# Reading a Binder Interface, One Trial at a Time

The target is the bacterial formate dehydrogenase accessory protein FdhE, and the binder is a 76-residue minibinder.

Target sequence: MHSDDQVFVRLMEGKLASIRATDMLPEELVALVEQVLPVQIEARNAAHVTLPDRASCASDEAMFAGSPLIMRENFPHDLDQALRLFPILLEILAGTGGAAAQAADTLRAAIAAGELDPAQALRALPAGDDTLFAVWRQRLPESPRALSFLAASALWPGLNAAALALAKHLPENLPHDRGHCPLCGSLPYITFLREKEGLRFGACSFCGHEHRVRRICCPYCDEGDTAKLKLFRVAEYPGVVVGVCETCSMYVKTLDYRELDKTVLPSLDDMATVALDVLAQGQGYKRPTLSAWGF

Starting binder, the first template: MKKITRTEFLKKILDGTIESEDLEQLIENLENHKEFMKKDLMNFVFNQPTAEEADSERYKKFLTDFLKKMLEFLEE

Backbone model:
């Protein structure tokens, strides 16, 4: 494991300890993520991803016009590694207890019976093909996101390894006026403010790349009219704002990391603020993507 | 501070008139009843929809049932 990865794992462990200390989340959820993260980081270092030549990616001109470097359905990943990780992650999920563990047991039995091929799920997720996941949401009514969690978590190491390697191909002066990821075209699951200037970034829901977005806009429909962009705060979540767009009815959480002067950990902060998702969804606003966890 | 009733909160959810003060009372309710609500947050997380799924009858029923559970500690 790289020394930078060891520092990153320790930062994640520290944030998880803080989240656990709030006693606001189910221990089973915190423990699940605590077990998954080290597996994912180690696997990212070991991922074998064939990167396309720069010439076969979008030209700089196409990217300035809004094209991602590589369309999501063609984005590099390590399918063989994801296949090896899938049973490991399945057993971690089976260990959580409750409905999620029962769903893991059901999925294990279906795989043993030849009714579910993990490779099919691992190919479908990057392709954006929801057909298989819709079937299993119906078959797992108590924990319908179990399969998407497993597929997303197994694929993430290779996807993120590819994203880290491909980021150097981004033009230096690429416009910041789009919400989608410049590497893969996917939408952010969360945004955050960094730097003294309060620069806004989105964390990509697919490849994990963190990219600049406009400070005052809906990252999903590009609405810029402040009369259409409303904000909600609650005292219990200082530094976190829920932005809602009246044009597309989507919401996004924004974390203000400027006060912390620390490494951004968006996937954990997304989990830690799930109560705000309850409130936004309770008011009828929608999230356009799943979290980085696939749930 | 005036406490919102369960009936008032449900009406505000349906009408889309939830205010910041209402949200704070809901969060406070979660903190006061952590053990009861923790199980339901795990279920909420594993039931998350994309925007397309958010309009489905399945998710609408799930969300309605989840919100009813969250509100059961409010007075009628």
């Amino acid at each position: 494991m790289h020394s930078d990865d060891q520092v990153f794992v320790r930062l994640m462990e520290g944030k998880l300890a803080s989240i656990r200390a709030t006693d606001m989340l189910p221990e089973e959820l915190v423990a699940l993520v605590e077990q998954v993260l080290p597996v994912q980081i180690e696997a990212r270092n070991a991922a074998h991803v064939t990167l396309p030549d720069r010439a076969s990616c979008a030209s700089d001109e196409a990217m300035f016009a809004g094209s991602p470097l590589i369309m999501r359905e063609n984005f590099p990943h390590d399918l063989d590694q994801a296949l090896r990780l899938f049973p490991i992650l399945l057993e971690i999920l089976a260990g959580t207890g409750g409905a999620a563990a029962q769903a893991a047991d059901t999925l294990r039995a279906a795989i043993a019976a030849g009714e579910l091929d993990p490779a099919q799920a691992l190919r479908a997720l990057p392709a954006g093909d929801d057909t298989l996941f819709a079937v299993w949401r119906q078959r797992l009514p108590e924990s319908p996101r179990a399969l998407s969690f497993l597929a997303a978590s197994a694929l993430w190491p290779g996807l993120n390894a590819a994203a880290l390697a491909l980021a150097k191909h981004l033009p230096e002066n690429l416009p910041h006026d789009r919400g989608h990821c410049p590497l893969c075209g996917s939408l952010p699951y969360i945004t955050f403010l960094r730097e003294k200037e309060g620069l806004r970034f989105g964390a990509c829901s697919f490849c994990g790349h963190e990219h600049r977005v406009r400070r005052i806009c809906c990252p999903y429909c590009d609405e810029g009219d402040t009369a259409k962009l409303k904000l909600f705060r609650v005292a219990e979540y200082p530094g976190v704002v829920v932005g809602v767009c009246e044009t597309c009815s989507m919401y996004v959480k924004t974390l203000d990391y400027r006060e912390l002067d620390k490494t951004v950990l968006p996937s954990l902060d997304d989990m830690a603020t799930v109560a705000l998702d309850v409130l936004a969804q309770g008011q009828g606003y929608k999230r356009p993507t799943l979290s980085a966890w696939g749930f | 501070m005036k406490k919102i009733t369960r009936t008032e909160f449900l009406k505000k959810i349906l009408d889309g008139t939830i205010e910041s003060e209402d949200l704070e009372q809901l969060i406070e309710n979660l903190e006061n009843h952590k053990e009861f609500m923790k199980k339901d947050l795990m279920n909420f997380v594993f039931n998350q929809p994309t925007a397309e799924e958010a309009d489905s009858e399945r998710y609408k029923k799930f969300l309605t049932d989840f919100l009813k559970k969250m509100l059961e500690f409010l007075e009628e």

Every effect on binding described here comes from a computed interface score and every structure is a model; none of it is a laboratory measurement.

## Trial 1: p.Ile27Ala/p.Val45Phe/p.Phe46His

This triple swap is predicted to be strongly harmful, so the template stays as it is. In the template, Phe46 on the binder's second helix fills a greasy pocket formed by the target's Leu32, Leu93, Ala100, Ala146, Phe149 and Phe295. His46 keeps only Phe295 and gains a hydrogen bond to Ser143. In the loop before that helix, Ala27 loses the target's Glu236, Tyr237 and Leu279, while Phe45 reaches more of the target than Val45 did. A likely reason is that a polar ring suits an apolar pocket poorly, though the three swaps are not separated.

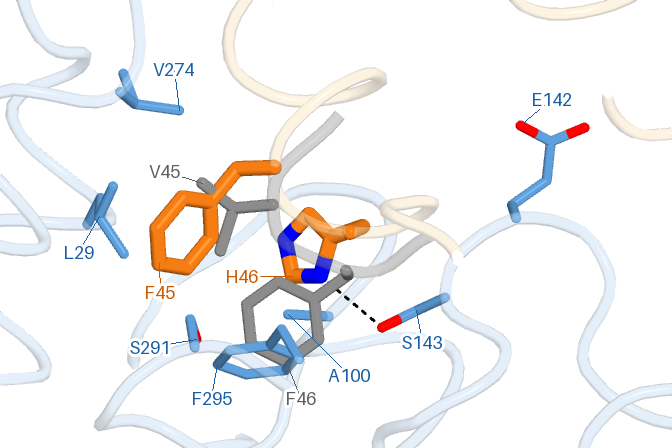
Close-up of p.Val45Phe/p.Phe46His with the old side chains in gray, the new ones in orange, and target residues including Leu29, Ala100, Ser143, Val274 and Phe295 in blue. Only one of the repeated predictions is pictured each time, with dashes for its possible hydrogen bonds; the text goes by what most predictions agree on, which may be fewer bonds.

## Trial 2: p.Leu23Ile/p.Ala51Leu/p.Asp55Asn

The model expects these swaps to be harmless, with no real change in binding, and the template is kept. Ile23, on the binder's second strand, still packs against the target's Phe232 and Leu279. In the loop after helix 2, Leu51 holds on to Met250 and Lys286 and adds Pro288. Asp55 has a salt bridge with the target's Lys286, which Asn55 replaces with a hydrogen bond. Perhaps the new contacts offset the lost charge pairing.

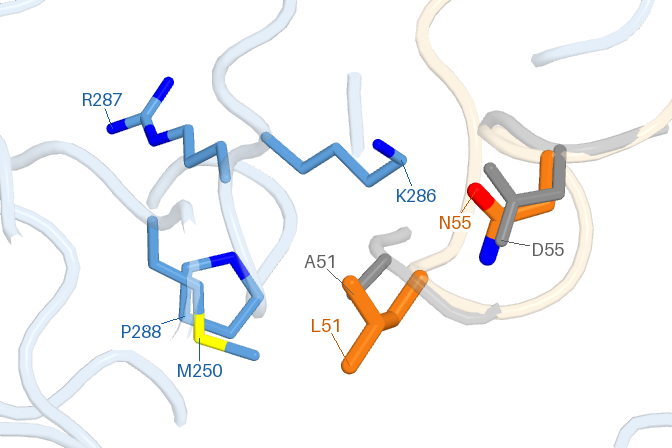
Close-up of p.Ala51Leu/p.Asp55Asn beside the target's Met250, Lys286, Arg287 and Pro288.

## Trial 3: p.Lys38His/p.Phe46Met/p.Glu53Ala

Together these swaps are predicted to diminish binding severely, and the template remains unchanged. Glu53, in the loop after helix 2, forms salt bridges with the target's Arg137 and Arg145; Ala53 has no steady contact. Met46 keeps Ser143, Ala146 and Phe295 but loses much of the pocket around them. His38 exchanges the salt bridge of Lys38 with the target's Asp23 for hydrogen bonds. The loss of charge pairing at position 53 probably matters, but its share can't be isolated.

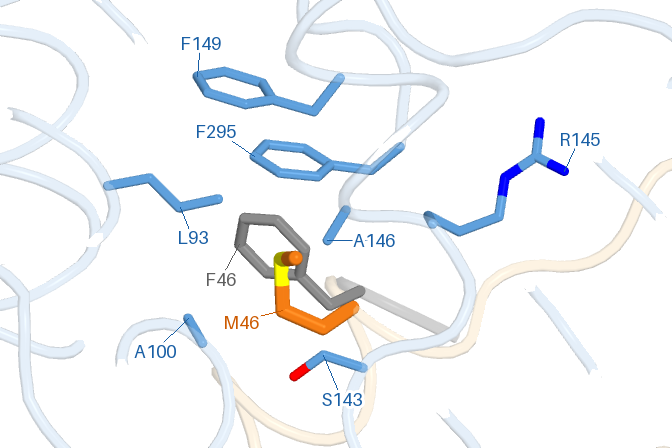
Close-up of p.Phe46Met among target residues including Leu93, Ala100, Ser143, Arg145, Phe149 and Phe295.

## Trial 4: p.Leu41Tyr/p.Thr64Ile/p.Met70Leu

Predicted binding hardly moves, so this set counts as harmless and the template carries on. Tyr41, on helix 2, keeps the contact Leu41 has with the target's Pro26 and adds Val274. Position 64, on helix 3, has no steady target contact with either residue. Leu70, further along that helix, rests more lightly on the target's Val278 than Met70 does. An aromatic ring can still offer an apolar face to Pro26 and Val274, which may be why it is tolerated.

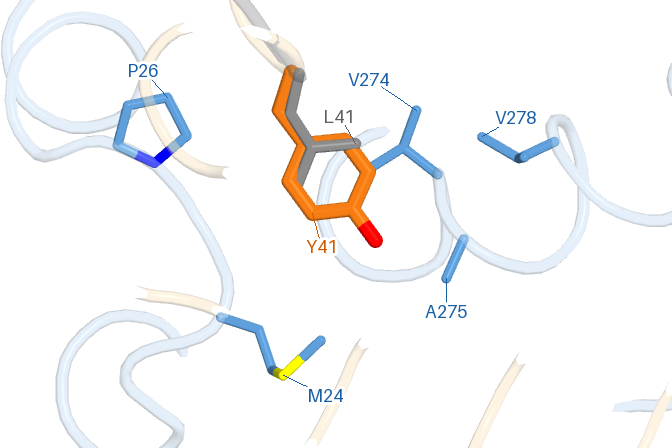
Close-up of p.Leu41Tyr near the target's Met24, Pro26, Val274, Ala275 and Val278.

## Trial 5: p.Ile18Leu/p.Pro49Ala

The pair is predicted to be harmless, and the template is retained. Both positions lie in loops at the edge of the contact area. Leu18 touches the target's Gln283 only lightly, where Ile18 packs more firmly. Ala49 still grazes Arg145, Arg287 and Leu290 but no longer Gln281. Elsewhere, two hydrogen bonds disappear, from Lys34 and Gln48. The contacts alone would suggest a small loss, and they don't explain why none is predicted.

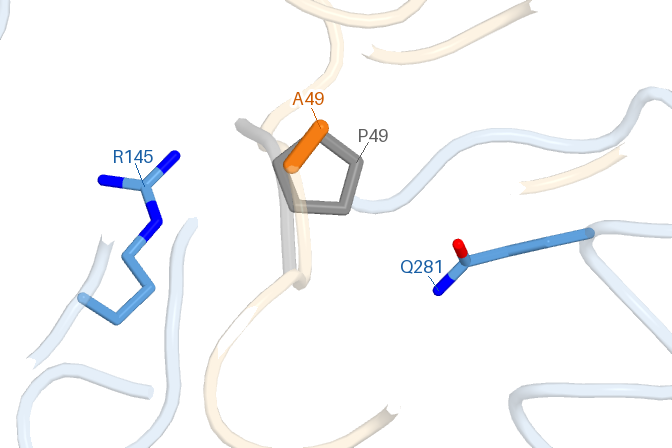
Close-up of p.Pro49Ala beside the target's Arg145 and Gln281.

## Trial 6: p.His33Tyr/p.Pro49Ala

This pair is predicted to boost binding clearly, and it becomes the new template. His33, on helix 2, has no steady target contact, while Tyr33 lightly touches the target's Leu279. Ala49 makes only slight contacts, much as Pro49 does. Nearby, Met37 now packs on the target's Ala275 and Val278, though Ile27 gives up Glu236 and Leu279. The larger aromatic side chain may help by adding apolar surface, but the two swaps are not tested apart here.

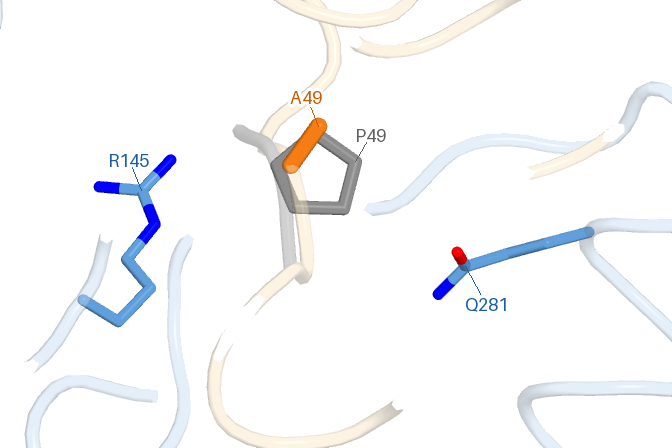
Close-up of p.Pro49Ala with the target's Arg145 and Gln281 drawn.

## Trial 7: p.Lys11Arg/p.Glu52Lys

Here the prediction is a plain drop in binding, so the swaps are harmful and the template from trial 6 stands. Residue 11 is on helix 1 and residue 52 in the loop after helix 2. Neither has a steady target contact before or after. Lys11Arg keeps its positive charge, whereas Glu52Lys reverses a negative one. The contacts don't account for the drop.

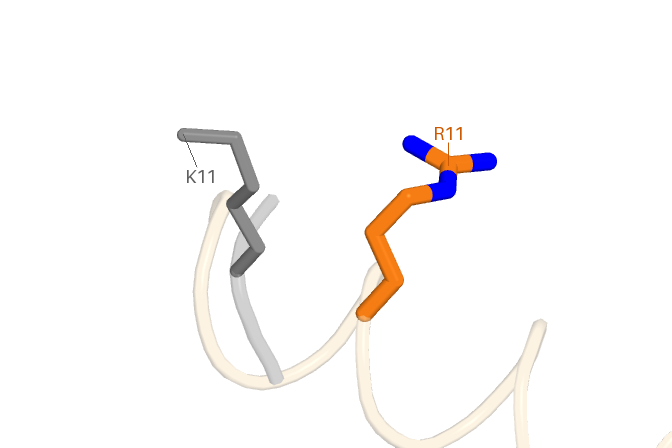
Close-up of p.Lys11Arg, with no target residue near enough to be drawn.

## Trial 8: p.Ile18Leu/p.Glu31Ile/p.Tyr33His

As a set, these swaps are predicted to be harmless, and the template does not change. Leu18 packs on the target's Gln283 just as Ile18 does. Glu31, on helix 2, sits close to the target's Glu236, a like charge; Ile31 instead packs on Met24 and Glu236. His33 restores the starting residue and drops the light touch on Leu279. Removing the like-charge contact may balance what is lost at position 33.

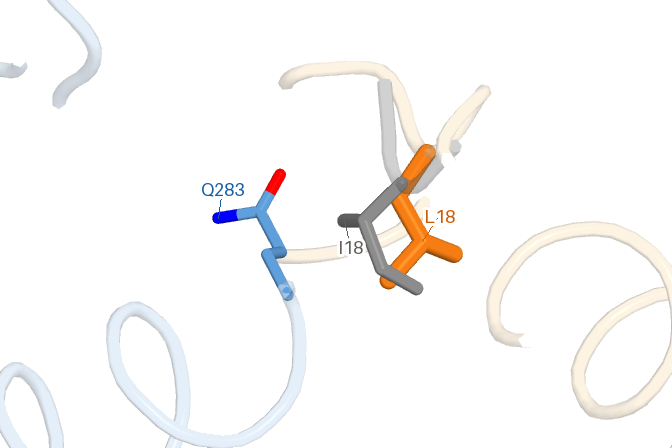
Close-up of p.Ile18Leu near the target's Gln283, with the old binder laid onto the new pose.

## Trial 9: p.Leu23Asn/p.Phe46Leu/p.Leu67Gln

The outcome is again predicted to be harmless, with the template kept. Asn23 loses the contacts Leu23 has with the target's Phe232 and Gln283. In the helix 2 pocket, Leu46 packs on only Ala100 and Ser143, yet keeps the backbone hydrogen bond to Arg145. Gln67, on helix 3, packs on Gly282. Leu46 is smaller than Phe46 but still apolar, which may be why the pocket accepts it; new contacts from Ile13 and Leu14 could also compensate.

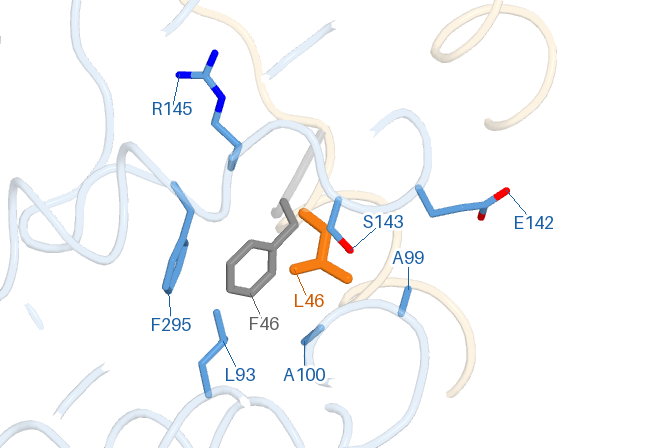
Close-up of p.Phe46Leu among target residues including Leu93, Ala100, Ser143, Arg145 and Phe295.

## Trial 10: p.Leu23Met/p.Phe44Arg/p.Phe46Trp

These three swaps are predicted to be strongly harmful, and the template holds. The model gives no reliable placement for the variant, so new contacts can't be read. In the template, Phe44 on helix 2 packs on the target's Val274, Asp277 and Val278, and Phe46 fills its apolar pocket. Placing a charged Arg where Phe44 meets two valines is a plausible cost, but Trp46 and Met23 may contribute too.

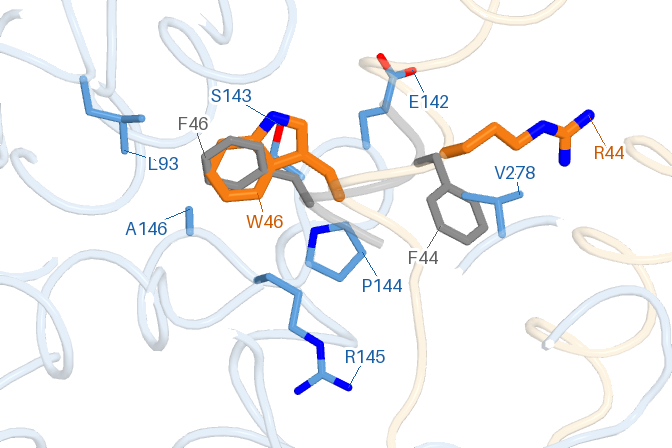
Close-up of p.Phe44Arg/p.Phe46Trp near target residues including Leu93, Ser143, Arg145, Ala146 and Val278.

## Trial 11: p.Leu26Met/p.Ala54Leu/p.Phe66Gly

Predicted binding falls sharply, and the template is unchanged. Met26, on the second strand, loses Leu26's contact with the target's Leu279. On helix 3, Gly66 loses the contact Phe66 makes with Val278. Leu54 still packs on Lys286. The whole binder also shifts in the model. Glycine has no side chain to pack and tends to loosen helices, so position 66 is a reasonable suspect, though not an isolated one.

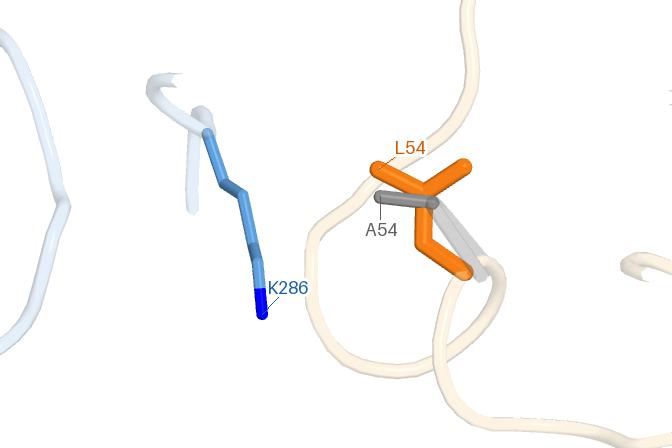
Close-up of p.Ala54Leu beside the target's Lys286.

## Trial 12: p.Phe9Tyr/p.Glu19Asp/p.Phe44Ile

The trio is predicted to diminish binding by a large margin, leaving the template in place. Ile44 keeps the target's Val278 but loses Val274 and Asp277. Tyr9, on helix 1, loses a faint touch on Gln283, and Asp19 behaves like Glu19. The smaller side chain at position 44 probably covers less of the target, though this may not be the whole explanation.

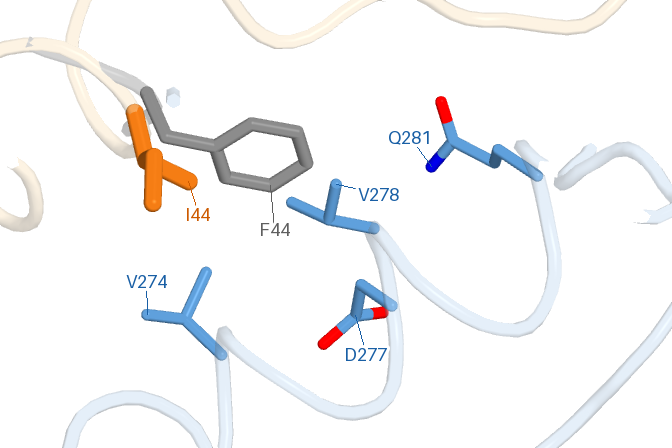
Close-up of p.Phe44Ile near the target's Val274, Asp277, Val278 and Gln281.

## Trial 13: p.Gln25Ile/p.Leu26Val/p.Glu52Lys

This set is predicted to be very helpful, and it becomes the new template. Gln25, on the second strand, has no steady contact; Ile25 packs on the target's Phe232, and its backbone pairs with that of Arg233. Val26 gives up Leu26's contact with Leu279, and Lys52 still touches nothing. Elsewhere, Met1 reaches the target's Leu231 and Arg233, and Arg6 forms a salt bridge with Glu236. Apolar Ile25 suits Phe232, but the gain belongs to the set.

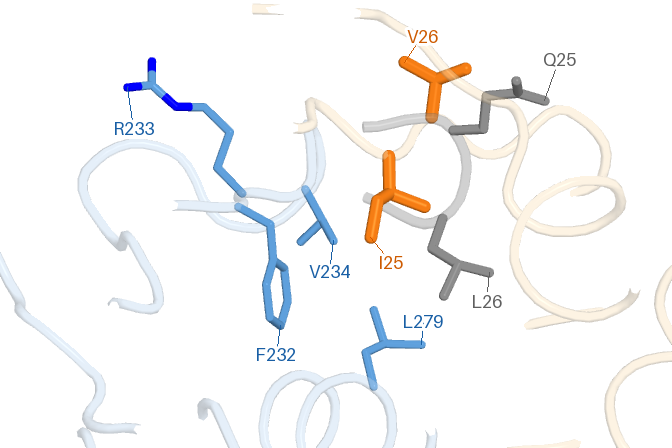
Close-up of p.Gln25Ile/p.Leu26Val near the target's Phe232, Arg233, Val234 and Leu279, with the old binder laid onto the new pose.

## Trial 14: p.Phe46Tyr/p.Ala49Ile

Both swaps together are predicted to be severely harmful, and the template from trial 13 stays. The variant has no trustworthy placement in the model. In the template, Phe46 fills its apolar pocket, and the backbone of Ala49 hydrogen-bonds to the target's Arg287. Tyr46 would bring a polar hydroxyl to that pocket, a possible reason for the loss, while the bulkier Ile49 may add to it.

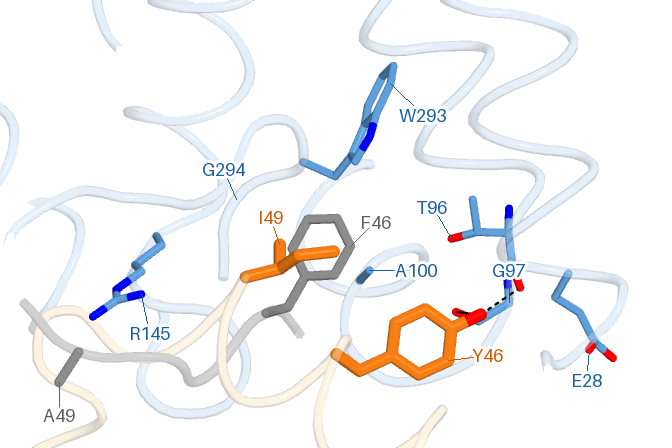
Close-up of p.Phe46Tyr/p.Ala49Ile near target residues including Glu28, Ala100, Arg145 and Trp293.

## Trial 15: p.Asp22Glu/p.Lys34Glu/p.Glu53Asn

Binding is predicted to suffer greatly, so the template is kept. Once more, the variant can't be placed with confidence. In the template, Asp22 hydrogen-bonds to the backbone of the target's Leu231, Lys34 packs beside Asp23 and Met24, and Glu53 forms salt bridges with Arg137 and Arg145. Two of the swaps work against the target's charges: Glu34 would face a like-charged Asp23, and Asn53 can't form a salt bridge.

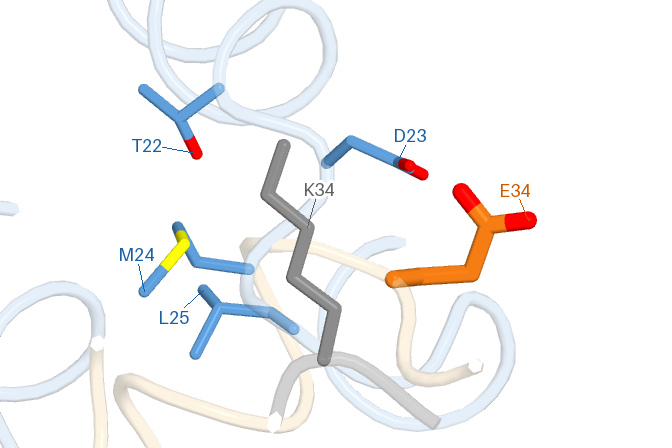
Close-up of p.Lys34Glu near the target's Thr22, Asp23, Met24 and Leu25, with the variant laid onto the earlier design's pose.

## Trial 16: p.Ile27Leu/p.Leu41Val/p.Tyr59Phe

The last set is predicted to be strongly harmful, and the template is not replaced. Tyr59, on helix 3, hydrogen-bonds to the target's Gln281; Phe59, lacking the hydroxyl, only grazes it. Val41 keeps Pro26 and Val274. Leu27 trades a light touch on Glu236 for one on Leu279. The lost hydrogen bond is the clearest change, but it may not explain so large a drop.

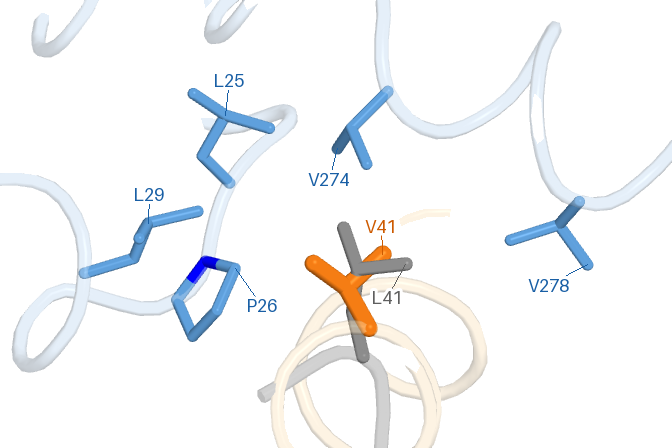
Close-up of p.Leu41Val near the target's Leu25, Pro26, Leu29, Val274 and Val278.

## The Overall Best

The template from trial 13 has the best predicted binding, far ahead of the start. It carries p.Gln25Ile/p.Leu26Val/p.His33Tyr/p.Pro49Ala/p.Glu52Lys.

Final binder: MKKITRTEFLKKILDGTIESEDLEIVIENLENYKEFMKKDLMNFVFNQATAKEADSERYKKFLTDFLKKMLEFLEE

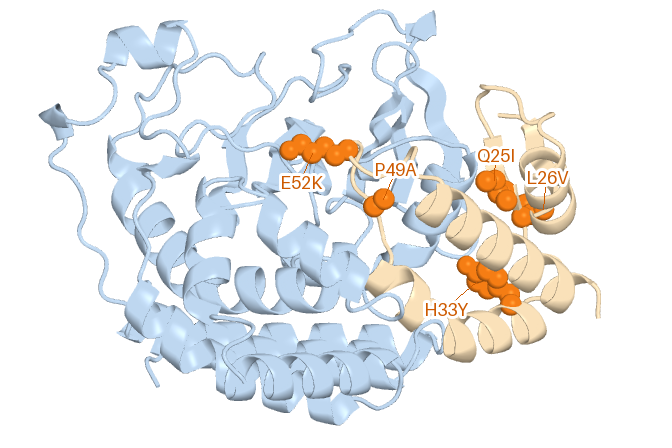
The whole final complex, with the target in pale blue, the binder in pale orange, and the side chains that differ from the start as orange spheres.

## What This Target Wants from a Binder

The predictions favor an apolar side chain at binder position 46, in the pocket lined by the target's Leu32, Leu93, Ala100, Phe149 and Phe295. Phe fits best so far and Leu is tolerated, while His, Met, Tyr and Trp all appear in strongly harmful sets. Position 44 seems to want Phe against Val274 and Val278, since the sets with Arg or Ile both fare badly.

Charge should complement the target. The predictions favor Glu at position 53, facing Arg137 and Arg145, and Lys at 34 and 38, near Asp23. Tyr59 is worth keeping for its hydrogen bond to Gln281.

On the second strand, Ile25 beside Phe232 looks promising, as part of a helpful set. Positions 18, 23 and 41 accept some changes, and 49 accepts Pro or Ala. Lys52 appears in both a harmful and a helpful set, so its own effect remains open.

What to avoid, on these predictions, is polar or charged groups in the apolar pockets, lost or reversed charges near the target's Arg137, Arg145 and Asp23, and glycine at position 66. Most of these swaps were tried in company, so each lesson is a lead to test alone.